# A nanobody against a putative bacterial endonuclease

The surface that the nanobody covered on this putative bacterial endonuclease was a small group of β-strands, together with the helices and loops on either side.

Target sequence: MFYVYILKSEKDGNLYTGYTNNLKRRIEEHNSGKSTSTKLRKPFELIYYEAYKLREDATHREKMLKEHGRSLGGLKRRISKSLKS

Starting nanobody (VHH): EVQLVESGGGVVQPGGSLRLSCAASGFTIKDYILYWYRQAAGIERELIASIGINGTTLYVDSVKGRFTISRDNSENTMYLQMNSLRAEDTGLYYCAAEDEWAFPSDENPDKLYWGQGTLVTVSS

Computed backbone of the complex, before any changes:
């Protein structure tokens, strides 16, 4: 399975977004401080993910969200309460 | 085109102060998480401070209480006020910006915009 996901920092309330083929491992890496950009901001809580069987579908979704167009706007509206939690 | 330009580095005595600036162009900082990193000779670049979109500041222990990160969204500029400087604060200081909606991948796990660095030398 391939995942597009959103974490929320418990330290600053801002988000960390990503794409991975192993969601549990990636969250553990962020929460152990292995990434320099997330080191001060840990711990993170998973607040949203999408799972795709095929990598191509997940990378297409990632690309559409990265472009900050209608796909991202729609996602923000759908999960607005989770983003604020 | 996205650019970050640091300024304000220089030579100071121990106990002195400097204020670093990071001016952004090509994007509006108000929607970005901002960082200061530093790199001493022979050491990996280290994160020292962050300021969130909501204004929340975080610091590593070695600078907490001495350094203050701030942002001025109207000037599109971030600052680092450095007080009580020590010899171990010597290094190249970089600003960085992160779009929280960048969706980095396993191939590109960190998607930060970087400045060129400004040198801070603390010497007696």
């Amino acid at each position: 399975m391939f995942y597009v996901y959103i974490l929320k920092s418990e330290k600053d309330g801002n988000l960390y977004t990503g794409y991975t083929n192993n969601l549990k491992r990636r969250i553990e890496e962020h929460n152990s401080g292995k990434s320099t950009s997330t080191k001060l901001r840990k711990p993170f809580e998973l607040i949203y993910y999408e799972a795709y069987k095929l990598r191509e579908d997940a990378t297409h979704r990632e690309k559409m969200l990265k472009e900050h167009g209608r796909s991202l706007g729609g996602l923000k509206r759908r999960i607005s309460k989770s983003l604020k939690s | 085109e996205v650019q970050l330009v640091e300024s304000g580095g220089g030579v100071v005595q121990p106990g002195g102060s400097l204020r670093l600036s990071c001016a952004a162009s090509g994007f509006t900082i108000k929607d970005y998480i901002l960082y200061w990193y530093r790199q001493a000779a022979g050491i990996e670049r280290e994160l020292i401070a962050s300021i969130g979109i909501n204004g929340t500041t975080l610091y590593v222990d070695s600078v907490k209480g001495r350094f203050t990160i701030s942002r001025d969204n109207s000037e599109n500029t971030m600052y680092l006020q450095m007080n009580s400087l020590r010899a171990e604060d010597t290094g190249l200081y970089y600003c960085a910006a992160e779009d929280e909606w960048a969706f980095p991948s396993d191939e590109n796990p960190d998607k930060l915009y970087w400045g060129q660095g400004t040198l801070v030398t603390v010497s007696s």

Numbering runs sequentially along each chain and follows no antibody scheme. At the start, the binder's CDR3 lay along target residues L15 to T20, while CDR1, CDR2 and part of the framework met target K11 to N14 and the helix carrying S37, L40 and R41.

All structures and effects here were computed by prediction, and none was measured. Each design was made from, and compared with, the best one so far, called the reference.

## CDR2 and the flanks of CDR3

T56->V/E98->Q was expected to enhance affinity. In CDR2, valine packed against target D12 as threonine had. At the base of CDR3, E98 had formed a salt bridge with target R41, whereas the neutral glutamine hydrogen-bonded to target S37. Further along the loop, binder D106 gained a salt bridge with target R26. Neither change could be credited alone, and both passed into the new reference.

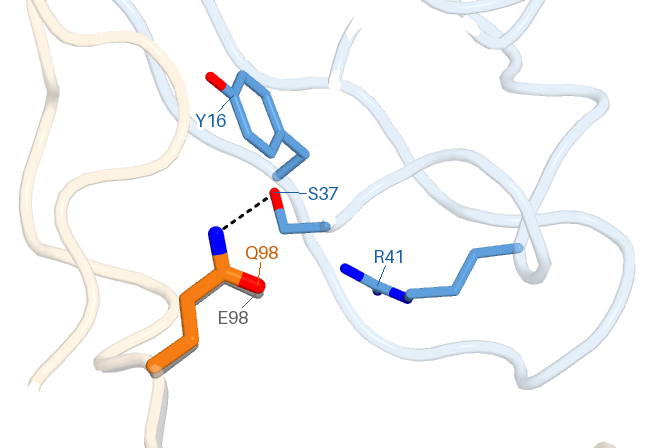
Binder E98->Q with target Y16, S37 and R41, showing the old side chain in gray, the new one in orange and target residues in blue. Here and below, any dashes link polar atoms that lie close in one sampled model; the text goes by what most predictions agree on, which may be fewer bonds.

T57->P/E107->D left predicted affinity about the same, and the reference stood. Neither position, one in CDR2 and one in CDR3, held a steady contact with the target before or after, which probably explains why a rigid proline and a shorter acid were tolerated.

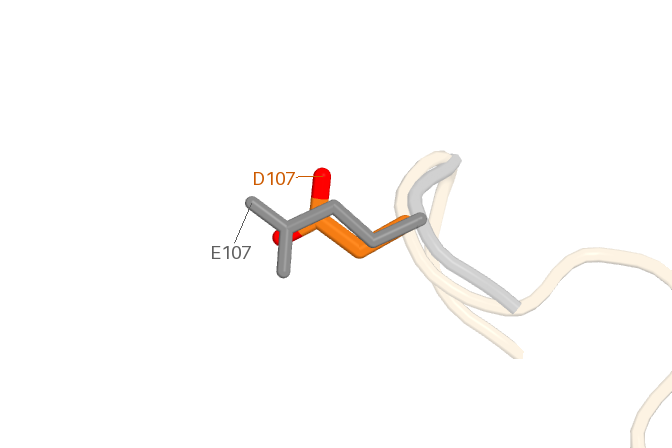
Binder E107->D, with no target residue near enough to be drawn.

For G52->S/L58->G, both in CDR2, no real shift in affinity was expected, and the pair was not kept. L58 had rested against target K11, L40 and R41, and glycine gave up most of that packing. However, S52 now reached target D12, and binder I33 and S50 settled against target R41 and L40, respectively. These new contacts may have made up for the missing leucine.

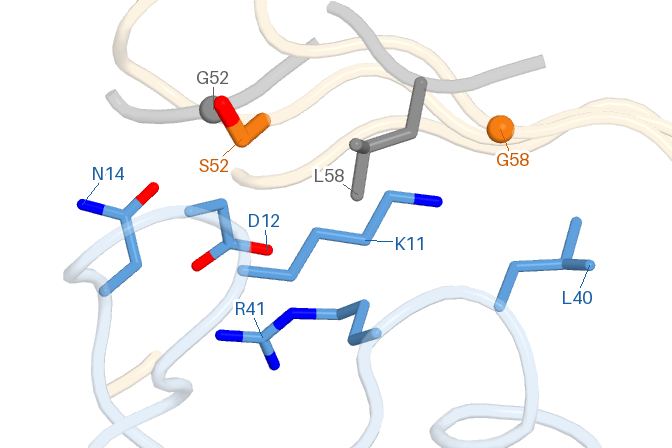
Binder L58->G and G52->S with target K11, D12, N14, L40 and R41.

## The target's strands and their surroundings

F103->L/L112->T, both in CDR3, was expected to reduce affinity sharply. F103 had packed against target V4, T17, G18 and L65 while its backbone hydrogen-bonded to T17. Leucine only grazed the target and lacked that bond, and T112 lost the contact that L112 had made with target S37. A smaller aliphatic side chain plausibly could not replace the ring on this largely nonpolar patch, although the second change may have contributed.

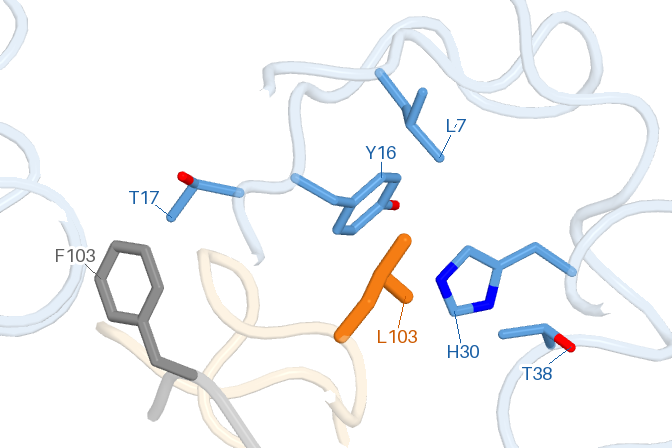
Binder F103->L with target L7, Y16, T17, H30 and T38, the old binder laid onto the new pose.

With N54->D/D99->E, expected affinity was essentially unchanged, so the reference remained. N54 in CDR2 had hydrogen-bonded to the backbone of target D12, and D99 in CDR3 to target H68. Neither replacement kept a steady contact, which suggested that these two bonds were dispensable.

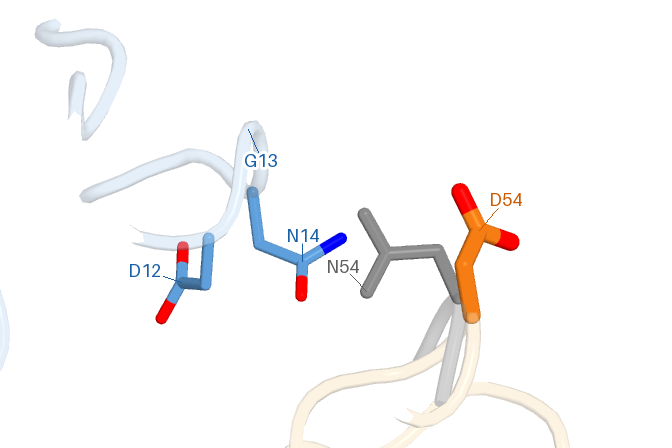
Binder N54->D beside target D12, G13 and N14.

N54->D/E100->N was expected to reduce affinity greatly. D54 again lost its bond to target D12, but since that change had just been tolerated, suspicion fell on position 100. Yet asparagine kept the same contacts as glutamate: packing against target L15, a hydrogen bond to that residue's backbone, and a bond from its own backbone to target T17. Binder Q98 and W101 did lose contact with target S37 and H68, respectively, but such losses had also occurred in neutral designs. The contacts did not explain so large an effect.

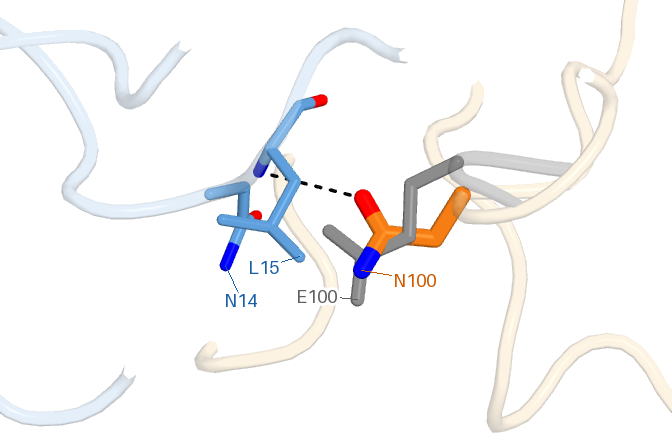
Binder E100->N beside target N14 and L15.

For G52->T/Q98->H, a large reduction in affinity was expected. Where glycine had hardly reached the target, threonine packed against target D12 and hydrogen-bonded to N14, but binder I33 and I53 lost their own contacts with N14. Histidine traded the hydrogen bond to target S37 for packing against target Y16. Serine had been tolerated at 52, so the extra branch of threonine may have disturbed its neighbours, though the histidine could equally have been responsible.

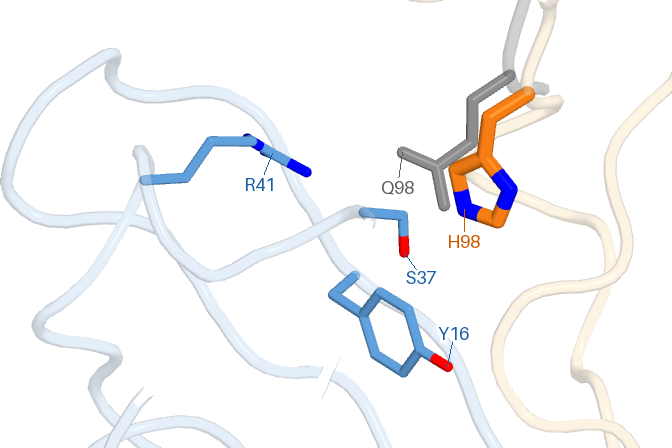
Binder Q98->H with target Y16, S37 and R41.

E100->S/P109->Y, both in CDR3, was expected to reduce affinity. Serine kept the backbone bond to target T17 but, being short, lost both contacts with target L15. Tyrosine retained proline's contacts with target Y16 and R26 and added packing against H30 and S35. That added surface apparently did not offset the loss at L15, although the two effects were not separated.

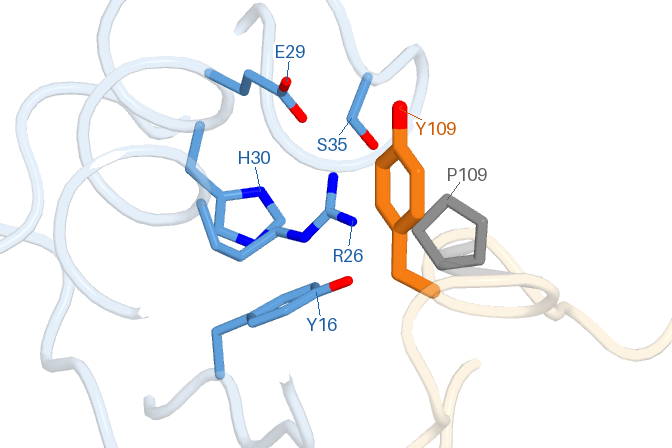
Binder P109->Y with target Y16, R26, E29, H30 and S35.

Reduced affinity was the prediction for Y59->F/F103->S. Position 59 in CDR2 only brushed target L40 with either ring. Serine at 103 lay against target Y16 and T17 and found hydrogen bonds to T17 and K66, but gave up target V4, G18 and L65. The polar contacts seemed an incomplete substitute for burying phenylalanine.

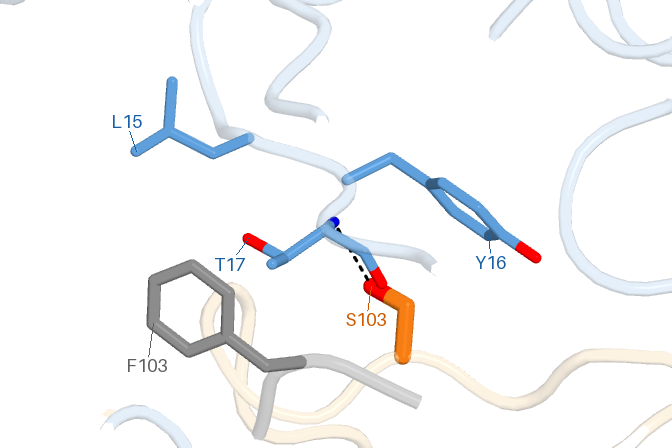
Binder F103->S with target L15, Y16 and T17, the old binder laid onto the new pose.

L58->F/F103->P was expected to reduce affinity severely. The binder could not be placed with confidence, so there were no new contacts to interpret. Proline lacks both an aromatic ring and a backbone NH, making it a likely misfit beside target T17, but a bulkier residue 58 might also have crowded target L40 and R41.

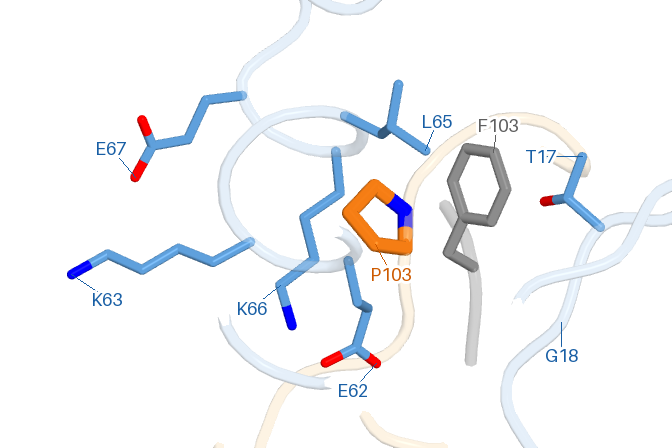
Binder F103->P with target T17, G18, E62, L65 and K66, the variant laid onto the earlier design's pose.

## The return leg of CDR3

The reference still carried only T56->V/E98->Q. Adding K111->Y/L112->A was expected to enhance affinity. K111 had sat close to target K66, and tyrosine removed that pairing of positive charges without making a steady contact itself. Alanine gave up leucine's packing against target S37, while framework L47 gained contacts with target T36 and S37, and several hydrogen bonds to those two residues disappeared. Relief of repulsion was a reasonable explanation, though it was not tested alone. This design became the reference.

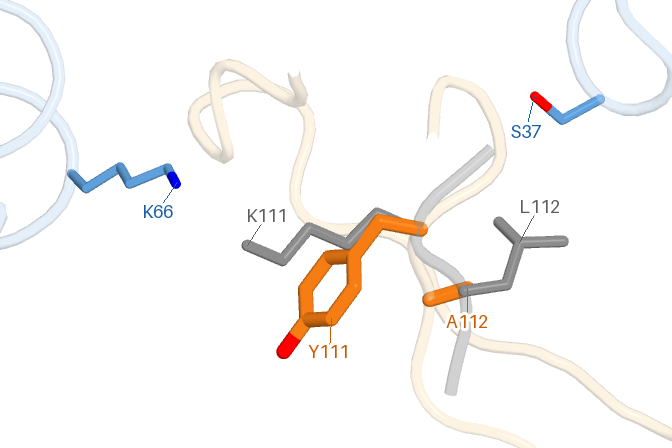
Binder K111->Y and L112->A with target S37 and K66.

N108->D/P109->D was expected to enhance affinity further, and both changes were carried forward. Neither aspartate contacted the target steadily, and the backbone bond from P109 to target Y16 was lost. Instead, binder D110 now hydrogen-bonded to and packed against Y16, and binder Y111 came to rest on target S37. The benefit therefore looked indirect, perhaps because removing proline let the loop settle differently.

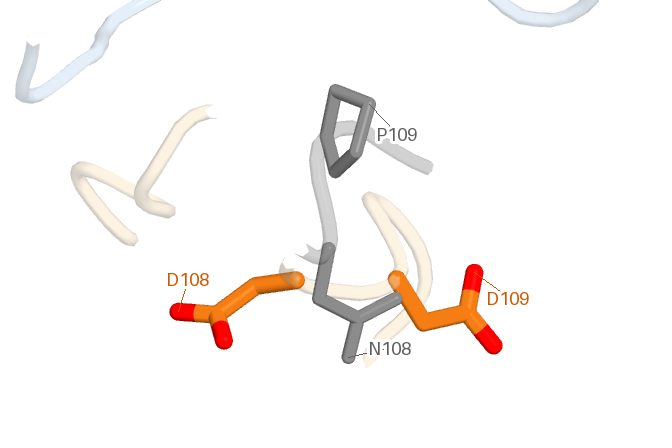
Binder P109->D and N108->D, the old binder laid onto the new pose, with no target residue near enough to be drawn.

D106->E/Y111->Q made little difference to predicted affinity and was not adopted. The longer acid kept the contacts with target T20 and the salt bridge to R25, but lost the bridge to R26 and the backbone bond to Y19, and it approached the like charge of target E29. Glutamine only skimmed target S37. Keeping an acid by T20 and R25 may have been enough, and the ring at 111 seemed inessential.

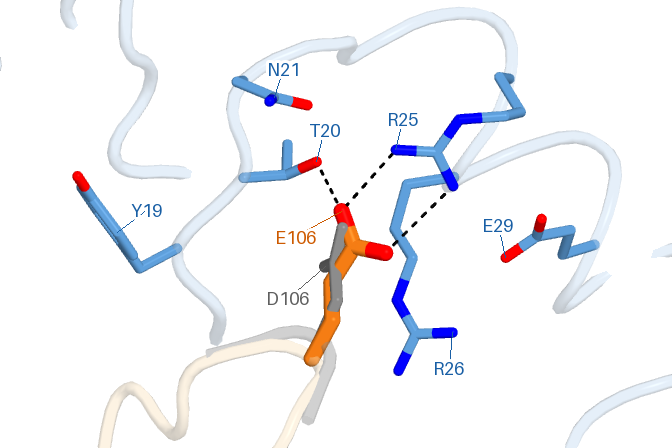
Binder D106->E with target Y19, T20, N21, R25, R26 and E29.

A steep reduction in affinity was expected from I53->Y/D110->S. In CDR2, tyrosine packed against target N14 but lost the backbone hydrogen bond that I53 had made to it. D110 had engaged target Y16 and S37 through both hydrogen bonds and packing, and serine held neither. Losing this link between a strand and a helix of the target was a plausible cause, although position 53 could not be excluded.

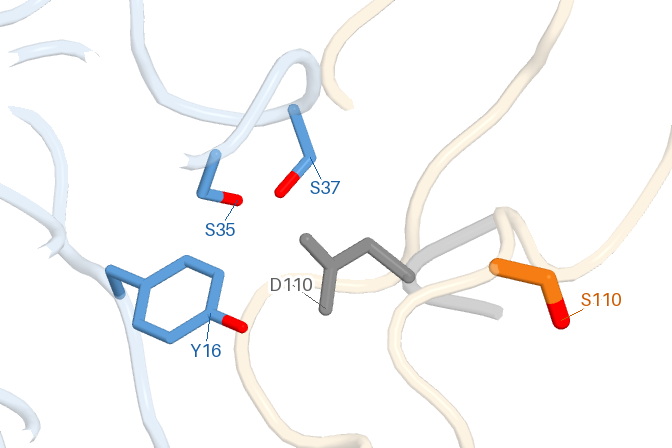
Binder D110->S with target Y16, S35 and S37.

Y111->D/A112->L was expected to reduce affinity. Aspartate lost tyrosine's packing against target S37, the restored leucine found no steady contact, and framework Y37 came away from target T36. Because glutamine had been tolerated at 111, loss of the ring seemed an insufficient explanation. Another negative charge in an already acidic stretch, or the added bulk at 112, may have unsettled the loop.

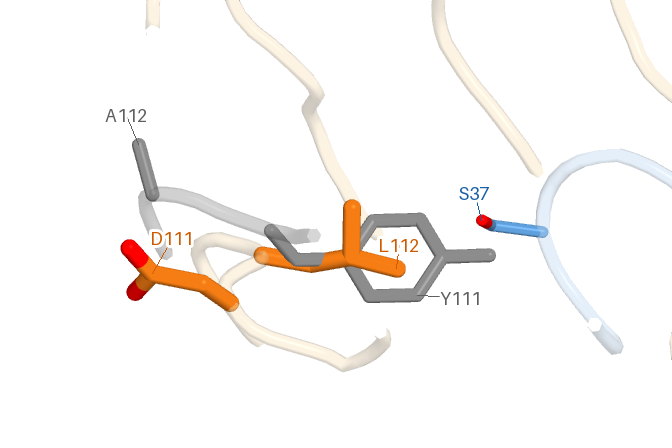
Binder Y111->D and A112->L beside target S37.

## CDR3 beside target L15 and T17

D99->T/E100->L was expected to reduce affinity substantially. Threonine lost the hydrogen bond to target H68, a loss that had been tolerated earlier. Leucine still packed against target L15 and kept the backbone bond to T17, but its nonpolar side chain could not hydrogen-bond to the L15 backbone. Binder I33 and I53 also let go of target N14. Position 100 was the likelier source of the effect.

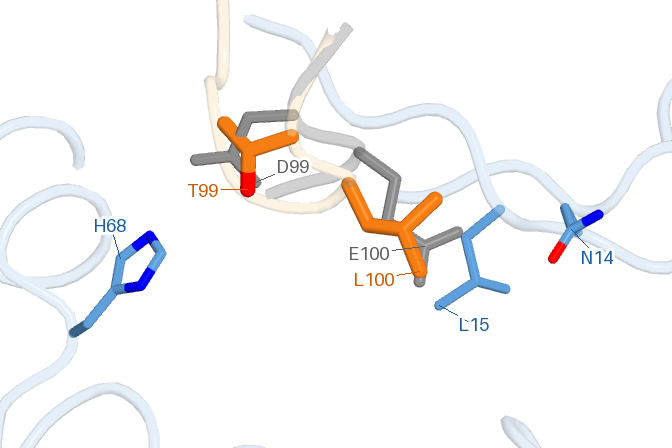
Binder E100->L and D99->T with target N14, L15 and H68.

With E100->L/P104->R, affinity was expected to be much reduced. Arginine preserved proline's backbone-to-backbone bond with target Y19, whereas leucine lost both contacts with target L15 and kept only the bond to T17. Binder W101 also lost its packing against target I6. This again implicated position 100, though the proline may have helped to shape the loop.

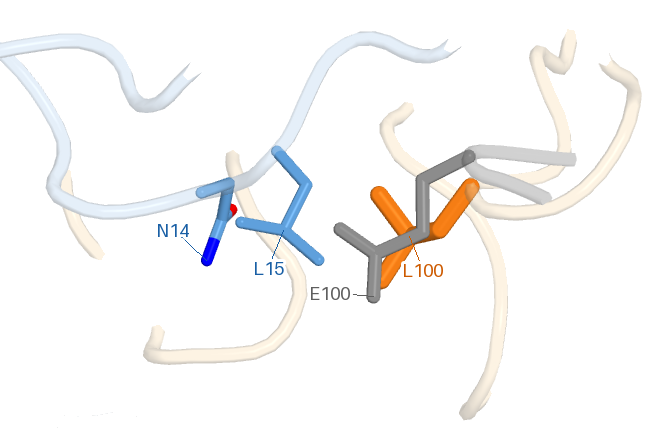
Binder E100->L beside target N14 and L15.

E100->K/F103->V was expected to reduce affinity drastically. No reliable pose emerged, so any explanation rested on the old contacts. Lysine reversed the charge beside target L15, and valine removed the ring that had covered target V4, I6, T17, G18 and L65. Either could have weakened the modelled hold of CDR3 on the strands.

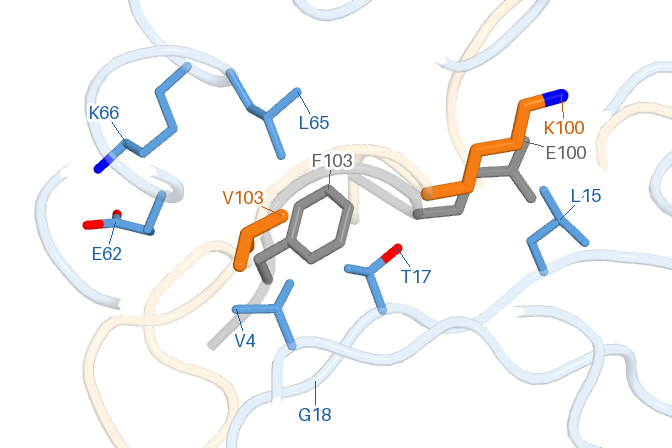
Binder F103->V and E100->K with target V4, L15, T17, G18, E62, L65 and K66.

## The interface as a whole

The best design combined T56->V/E98->Q/N108->D/P109->D/K111->Y/L112->A. Its interface was predicted with confidence, and together these changes were expected to enhance affinity greatly over the start.

Final nanobody: EVQLVESGGGVVQPGGSLRLSCAASGFTIKDYILYWYRQAAGIERELIASIGINGVTLYVDSVKGRFTISRDNSENTMYLQMNSLRAEDTGLYYCAAQDEWAFPSDEDDDYAYWGQGTLVTVSS

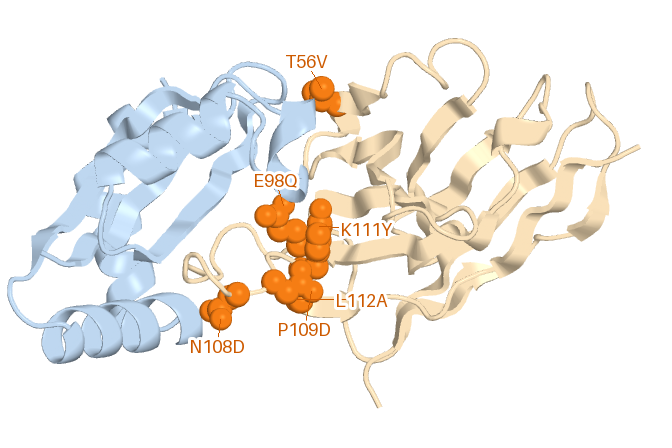
The whole final complex, with the target in pale blue, the binder in pale orange and the side chains that differ from the start as orange spheres.

The predictions favored a CDR3 whose backbone hydrogen-bonded to target T17 and Y19, with large aromatic side chains on the adjoining nonpolar surface. Binder W101, which was never varied, lay against target I6, L15, L72 and L83, among others, and binder F103 covered the patch around V4 and L65. They also favored glutamate at 100, reaching the backbone of target L15. Every design that replaced E100 or F103 fared worse, although each carried a second change.

Around that core, the predictions favored an acid at binder 106 facing target T20 and R25, aspartate at 110 between target Y16 and S37, and an uncharged residue at 111 alongside alanine at 112. The aspartate pair at 108 and 109 appeared to help through its neighbours. Binder positions 54, 57, 99 and 107 accepted the changes seen in neutral designs, and 58 accepted glycine. The things to avoid were a smaller, nonaromatic residue at 103, a shorter, nonpolar or positive one at 100, a positive charge near target K66, and probably any change that cost binder I53 its backbone bond to target N14.